# Editing a minibinder against a bacterial pyrimidine 5-nucleotidase

The starting design was a helical minibinder of 89 residues, set against a bacterial pyrimidine 5-nucleotidase.

Target sequence: MPFDPARVDCWIFDLDNTLYPASVQLFDQIDVLMGRFIAELLGCDLAEARRVQKMYFHDHGTTLAGLMHYHAVDPRDFLSYVHAIDMGVLSKAPRIADKLRALPGQRLIFTNADGPYAERVLDALGITDCFDGMWDIHAMEYRPKPEMSAYTSLVERFGIDPERAVFVEDSARNLSPAKGLGMQTVWIDMATDWGDRAKDDAAIDLVIDDLERWLDSVAAELARPRPLG

Starting binder: MTVLERMMRFLEFLLDDEEELEVIRENIERVLDELASDGFDKEAKRKAAQELKAVLEEFFDANGISEEGQEFALEYLRQLLADEYQAKR

The two are predicted to dock like this:
Amino acid sequence: MPFDPARVDCWIFDLDNTLYPASVQLFDQIDVLMGRFIAELLGCDLAEARRVQKMYFHDHGTTLAGLMHYHAVDPRDFLSYVHAIDMGVLSKAPRIADKLRALPGQRLIFTNADGPYAERVLDALGITDCFDGMWDIHAMEYRPKPEMSAYTSLVERFGIDPERAVFVEDSARNLSPAKGLGMQTVWIDMATDWGDRAKDDAAIDLVIDDLERWLDSVAAELARPRPLG
Amino acid sequence: MTVLERMMRFLEFLLDDEEELEVIRENIERVLDELASDGFDKEAKRKAAQELKAVLEEFFDANGISEEGQEFALEYLRQLLADEYQAKR
Repeated sequence: MPFDPARVDCWIFDLDNTLYPASVQLFDQIDVLMGRFIAELLGCDLAEARRVQKMYFHDHGTTLAGLMHYHAVDPRDFLSYVHAIDMGVLSKAPRIADKLRALPGQRLIFTNADGPYAERVLDALGITDCFDGMWDIHAMEYRPKPEMSAYTSLVERFGIDPERAVFVEDSARNLSPAKGLGMQTVWIDMATDWGDRAKDDAAIDLVIDDLERWLDSVAAELARPRPLG
Repeated sequence: MTVLERMMRFLEFLLDDEEELEVIRENIERVLDELASDGFDKEAKRKAAQELKAVLEEFFDANGISEEGQEFALEYLRQLLADEYQAKR
């Protein structure tokens, strides 16, 4: 089915690499703080902390999962610590902000990041006031996209009619559950999708490569005179 | 630090075998070469990405990385490539 912006009253956006390029400089700072967190927790040096990170990643899929399992670490404590980074590499996005505000209906952030970190990113971009709500990793009860429960809980929390919603994402795998609920799906094609997705994948209603240009096309479509009926 | 160096630093965190890491480096270089070319050759980009993914999965399996860990690693590496693509040109 072709994408139809006239049906949409709920615009759902992923954050990382959708609303901004997730800078490697942010990742570098977080990685340093993860090592420090473990070193302080365990009373060990950074070399040993790195070994622990590797072990927990291997055994549990993420460092945080290992920390929760072996040390009963509160995920809020860990995330607040490792996300205390310098946002100075991010620039304000006033043109994106204006175009987001022009969308009719509600606008939501749906992110696998934690909300306090996501708020700092939105503040650095100058787009916080463009969004009516956020669904983060804590709200998802640590069952992130593409787990279906993340989507159904988002829908329930914000009273979303999926057939009147659109989900915009750079990771194609995260669009399939949204499509399964009846949402329209927009994929930001980064040409780095592991080749897993054919360009005519039935779970994707529209492929774009530039968010700002897409928002311009939506505004133009919504401004057109309505056909008879 | 180049995107190749960042990807290899992450992979050296997960994998210890120098021969495996060199094979992966060569496949990453092929993906980066394809990403630097113009967009009309998307099939070559897709094929290079598929080949890199297969090599990564083979070595992640051989090193006992959990399915959850492999999914995280693949998504993290994809995001590094996407950031490089957006930052260039």

The binder's first helix lay along the target's helical stretch from Arg50 to His58. Helices 3 and 4 gathered around Trp194 on a target loop, and helix 4 also reached the target's Met190 and the region from Pro21 to Phe27.

All structures here were predicted, and every outcome came from comparing computed interfaces, with nothing measured. Each candidate was built on and judged against the reference, meaning the best design so far.

## L56Q

Putting glutamine at position 56 in helix 3 caused a large predicted loss. Leu56 had rested against the target's Trp194, and without it the model could not place the binder reliably. A polar amide probably makes a poor partner for the ring here.

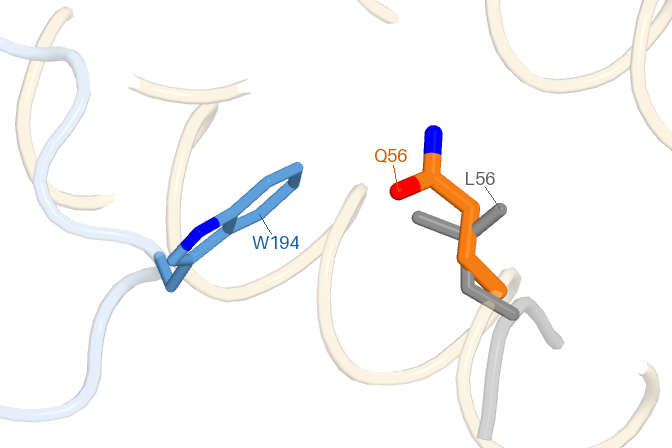
L56Q overlaid on the earlier pose beside Trp194, with the old side chain gray, the new one orange and the target blue. Here and below, any dashes link polar atoms that lie close in one sampled model; a bond that most other predictions lack is treated as absent in the text.

## F13M and K45V

Together, F13M in helix 1 and K45V in helix 3 greatly improved predicted binding. Phe13 had touched the target's Arg50, Gln53, Lys54 and Phe57, while the slimmer, flexible methionine kept Gln53 and Phe57. Valine, like the lysine before it, met the target's Ala191.

The binder's Arg6 also gained contact with target Phe27 and a salt bridge to Asp31, so helix 1 may have settled more comfortably. Neither edit was tested alone, and both were carried forward in the new reference.

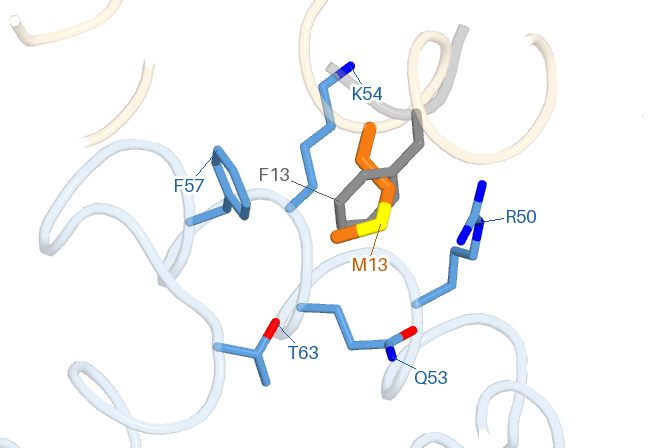
F13M among the target's Arg50, Gln53, Lys54 and Phe57.

## L81Y

Predicted binding was essentially unchanged by L81Y in helix 4, and the reference stayed. Leucine had contacted the target's Thr192 and Trp194, whereas tyrosine kept only Thr192. A new hydrogen bond from the binder's Arg78 to that threonine may have helped compensate.

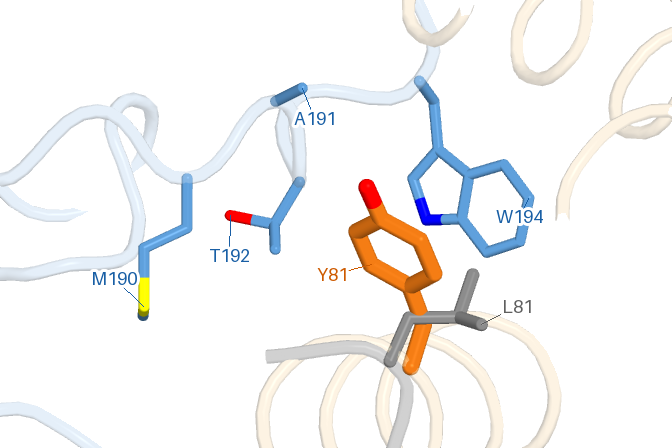
L81Y near the target's Thr192 and Trp194.

## R46I

The modelled interaction got much weaker with R46I in helix 3. Arginine had formed salt bridges with the target's Asp189 and Asp193. Isoleucine preserved the contact with target Ala191 but could not pair with either acid, suggesting that the charge mattered.

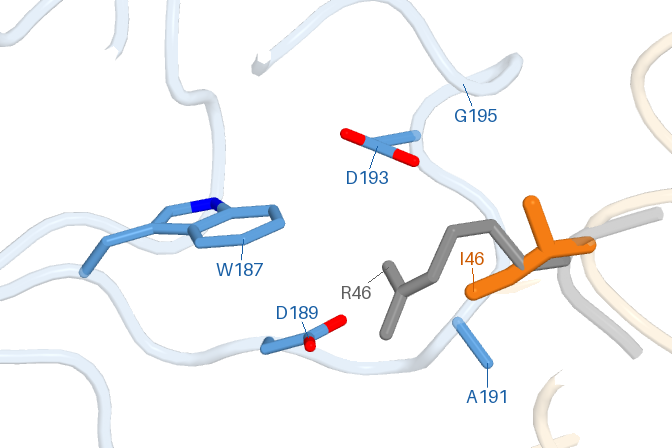
R46I beside the target's Asp189, Ala191 and Asp193.

## L81N

The L81N candidate was far inferior by the score. Leucine's contacts with target Thr192 and Trp194 gave way to an uncertain binding arrangement. Since tyrosine was tolerated, this position seems to need a sizeable nonpolar surface, which asparagine lacks.

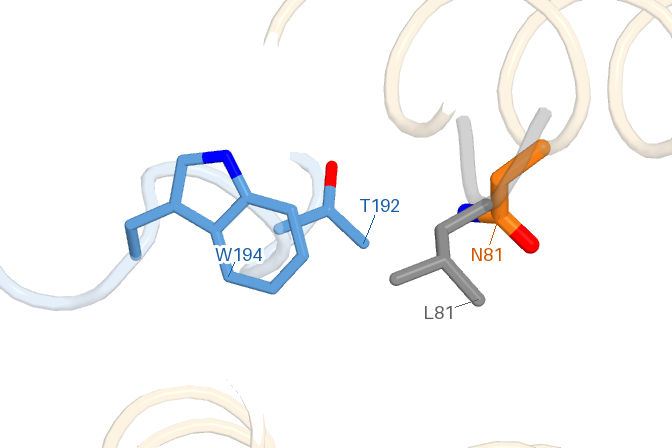
L81N superimposed on the earlier pose, with target Thr192 and Trp194.

## F10N

In helix 1, F10N made little difference to predicted binding and was not kept. Phenylalanine had leaned on the target's Phe57, which asparagine only grazed. That aromatic contact was apparently dispensable, perhaps because other binder residues also covered the ring.

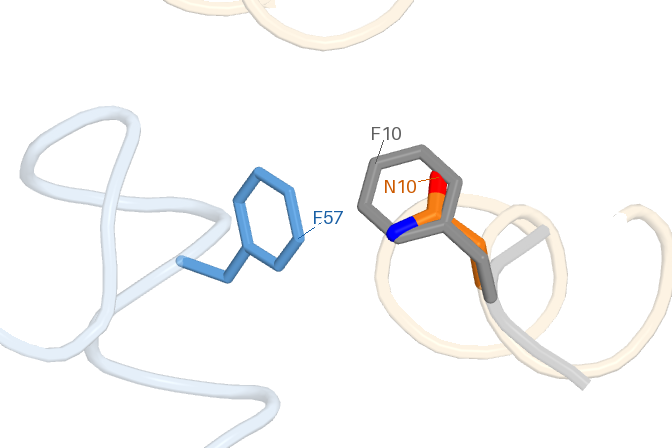
F10N next to the target's Phe57.

## A49L and K53Y

Combining A49L and K53Y in helix 3 sharply reduced predicted binding. Ala49 had only brushed the target, while leucine pressed against its Thr192 and Trp194. Tyr53 kept lysine's contact with Trp194 but gave up the salt bridge to target Asp196. Crowding, lost charge pairing or both could be responsible, as the edits were not separated.

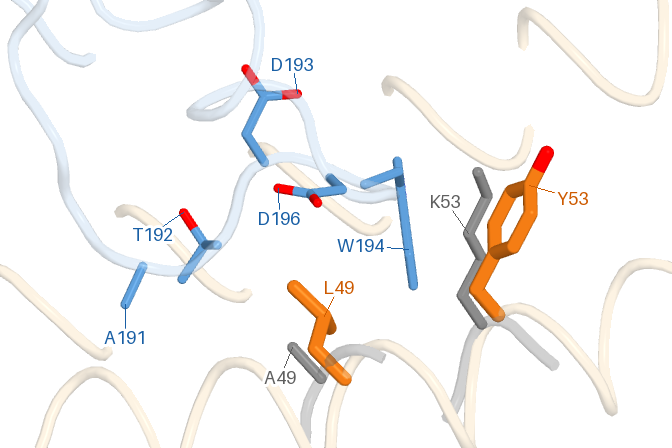
A49L and K53Y around the target's Thr192, Trp194 and Asp196.

## I65T

A large predicted loss followed I65T, in the loop before helix 4. Isoleucine had sat against the target's His58, and with the smaller, more polar threonine the model found no dependable placement. The hydrophobic side chain may support either that contact or the binder's own loop.

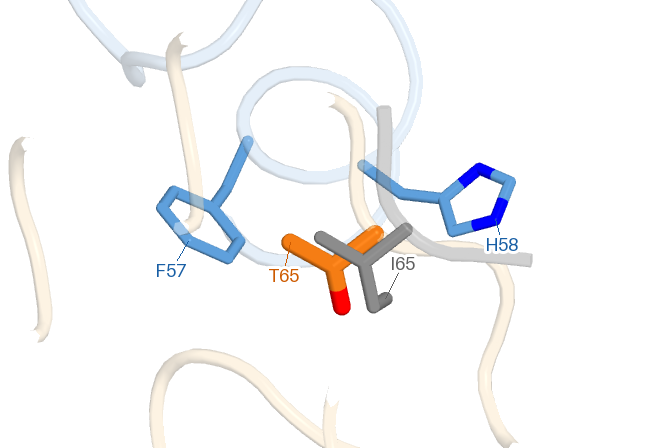
I65T near the target's Phe57 and His58.

## R46P

With R46P, the binder was far less likely to bind, by the model. Its position became too uncertain to assign contacts. Proline cannot replace arginine's salt bridges to target Asp189 and Asp193, and it may also have distorted helix 3.

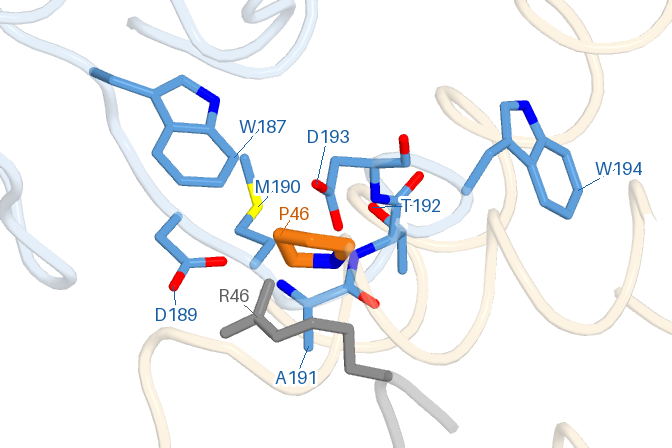
R46P laid over the earlier pose, alongside target residues Asp189 to Trp194.

## I65R

Arginine at position 65 made the modelled interaction much weaker. Where isoleucine had met the target's His58, no trustworthy arrangement emerged. With both a small polar and a long charged replacement faring badly, hydrophobic character looks like the requirement.

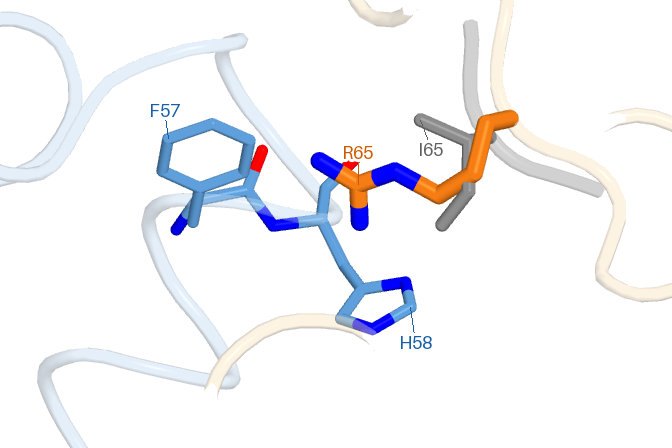
I65R overlaid on the earlier pose near target Phe57 and His58.

## Q50W

The Q50W edit in helix 3 left predicted binding about level, so glutamine stayed. Both side chains lay against the target's Gly195, and the large ring found no additional partner.

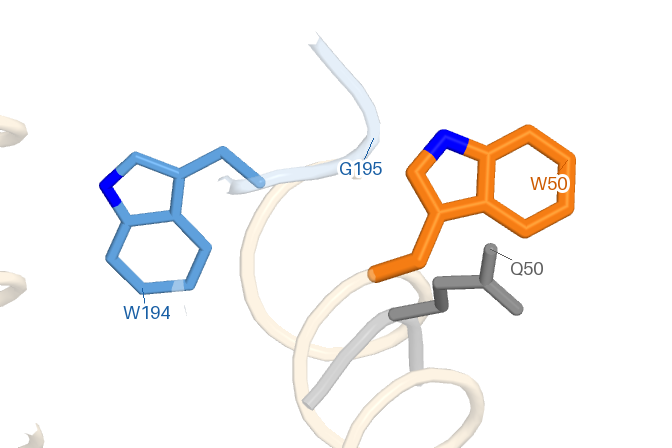
Q50W beside the target's Trp194 and Gly195.

## G69Q

Replacing Gly69 in helix 4 with glutamine brought a predicted gain. Glycine had scarcely reached the target's Phe57 and Gly61. Glutamine hydrogen-bonded to the Phe57 backbone and settled against Gly61, plausibly bridging a gap. The binder's Glu75 also gained a hydrogen bond to target Ser171, and this candidate became the reference.

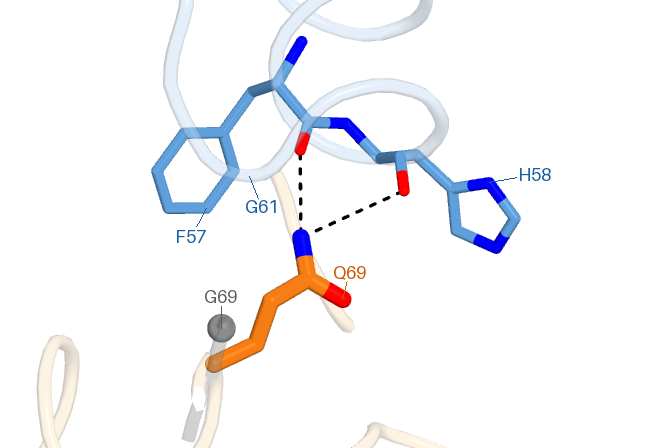
G69Q with the target's Phe57, His58 and Gly61.

## A82M

Predicted binding fell steeply with A82M in helix 4. Alanine had fitted against the target's Asn17 and Met190, and methionine added Asp170. However, the binder's Gln79 lost a backbone hydrogen bond with Asn17, and its Glu75 came close to the similarly charged Asp170. The extra bulk probably disturbed a close fit.

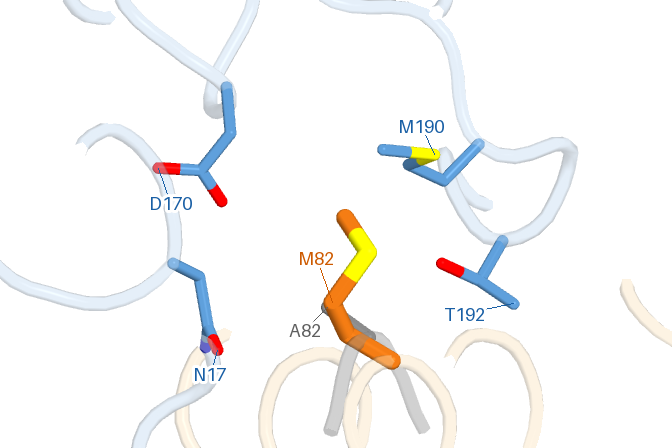
A82M among the target's Asn17, Asp170 and Met190.

## R6N

In helix 1, R6N was about equal by the score and was not carried forward. Arginine had touched the target's Val24 and Phe27 and formed salt bridges with Asp28 and Asp31. Asparagine retained Val24 and hydrogen-bonded to Asp28, which apparently sufficed.

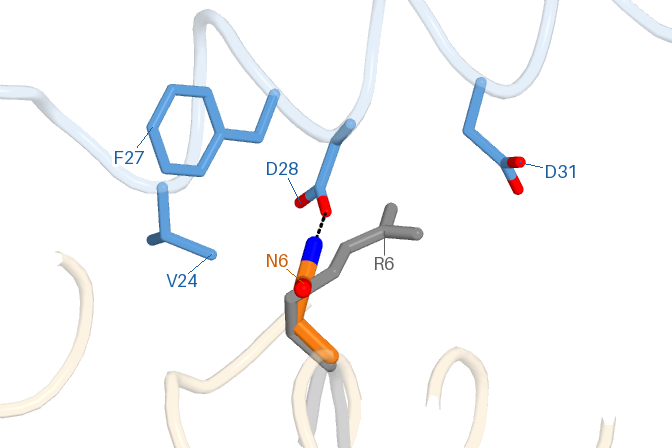
R6N facing the target's Val24, Phe27, Asp28 and Asp31.

## Q86H

Near the end of helix 4, Q86H reduced predicted binding. Glutamine had hydrogen-bonded to the target's Asn17 while touching Pro21 and Met190. Histidine kept all these neighbours but bonded to the Asn17 backbone, possibly a less favourable geometry.

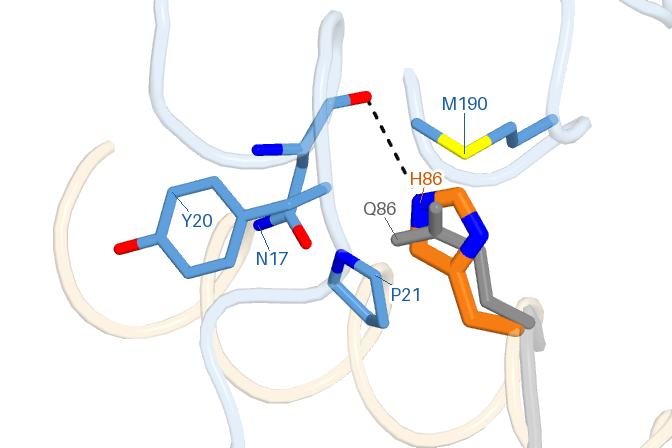
Q86H beside the target's Asn17, Pro21 and Met190.

## Q86R

Arginine at position 86 also gave a predicted loss. It too stayed against target Pro21 and Met190 and moved the hydrogen bond to the Asn17 backbone. Both results suggest that glutamine's neutral amide suits this spot.

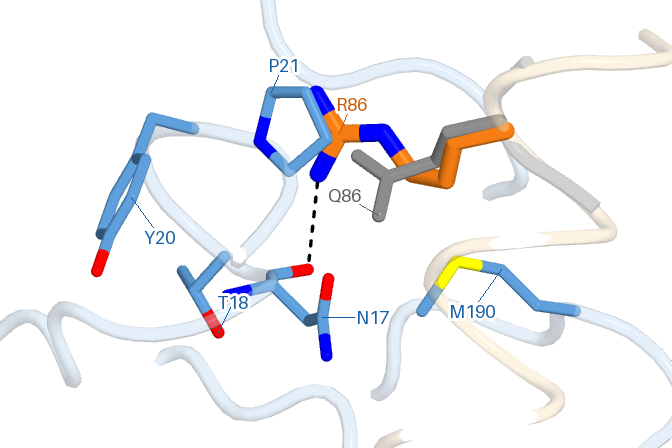
Q86R near the target's Asn17, Pro21 and Met190.

## D83A

The modelled interaction got stronger with D83A in helix 4, making this the new reference. Aspartate had touched the target's Ala22 and Ser23 and hydrogen-bonded to the backbone of Ser23 and Val24. Alanine instead nestled against Pro21 and Ala22, while the binder's Leu80 gained contact with Val24. Stripping water from a charged group may have cost more than those hydrogen bonds repaid.

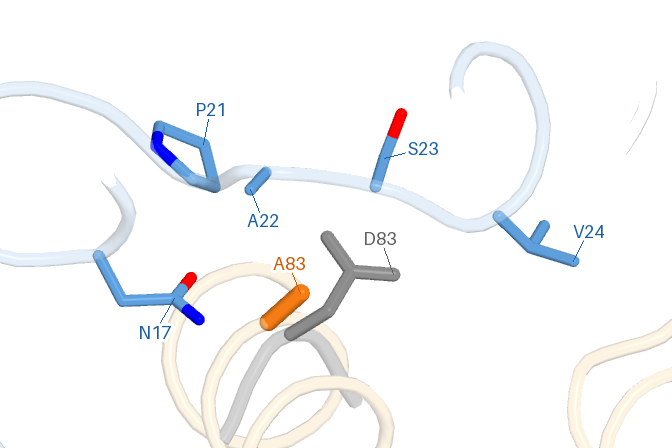
D83A along the target's Pro21, Ala22, Ser23 and Val24.

## E43W

The E43W edit in helix 3 produced a large predicted loss. Neither side chain had a consistent target partner, and only a contact between binder Met1 and target Asp28 disappeared. The contacts do not explain a drop this large.

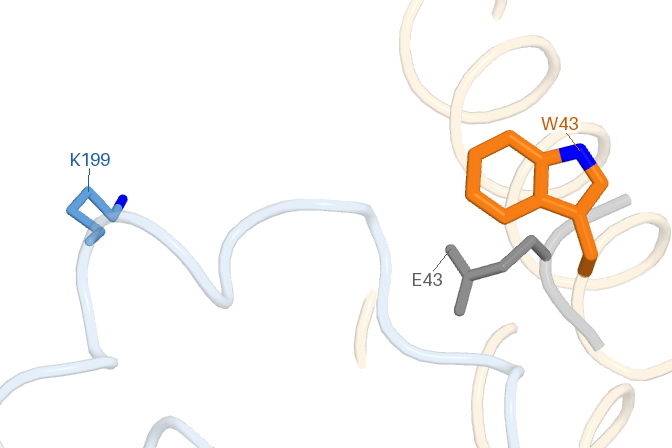
E43W with the target's Lys199.

## The resulting design

The best design was the D83A candidate, which also carried F13M, K45V and G69Q. Its predicted binding was far better than that of the start, and its interface was modelled with confidence.

Final binder: MTVLERMMRFLEMLLDDEEELEVIRENIERVLDELASDGFDKEAVRKAAQELKAVLEEFFDANGISEEQQEFALEYLRQLLAAEYQAKR

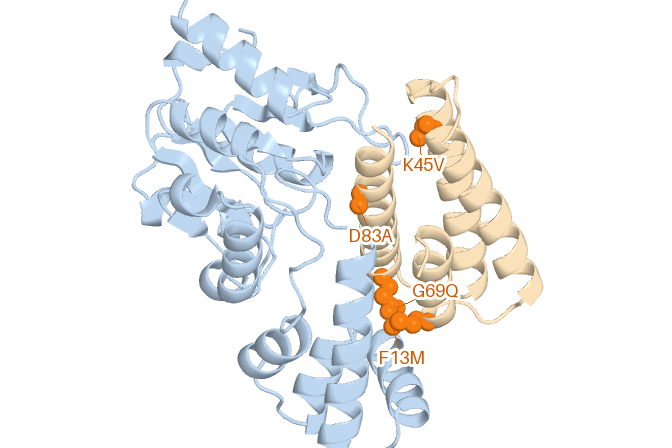
The final complex, with the target pale blue, the binder pale orange and side chains that differ from the start as orange spheres.

## What this target wants from a binder

The predictions favour nonpolar cover around the target's Trp194, including binder Leu56 and a sizeable residue such as leucine at 81. They also favour hydrophobic Ile65 in the loop near target His58. Among polar residues, they prefer Arg46 facing target Asp189 and Asp193, Gln69 reaching the target's Phe57 backbone, and Gln86 beside its Asn17.

Where helix 4 runs close to the target, alanine is preferred at 82 and 83. Met13 and Val45 are favoured as a pair, while binder positions 6, 10 and 50 each tolerated the one replacement tried.

By the model, the changes to avoid are polar replacements at 56 and 65, a small polar residue at 81, losing arginine at 46, bulk at 82, tryptophan at 43, and A49L combined with K53Y.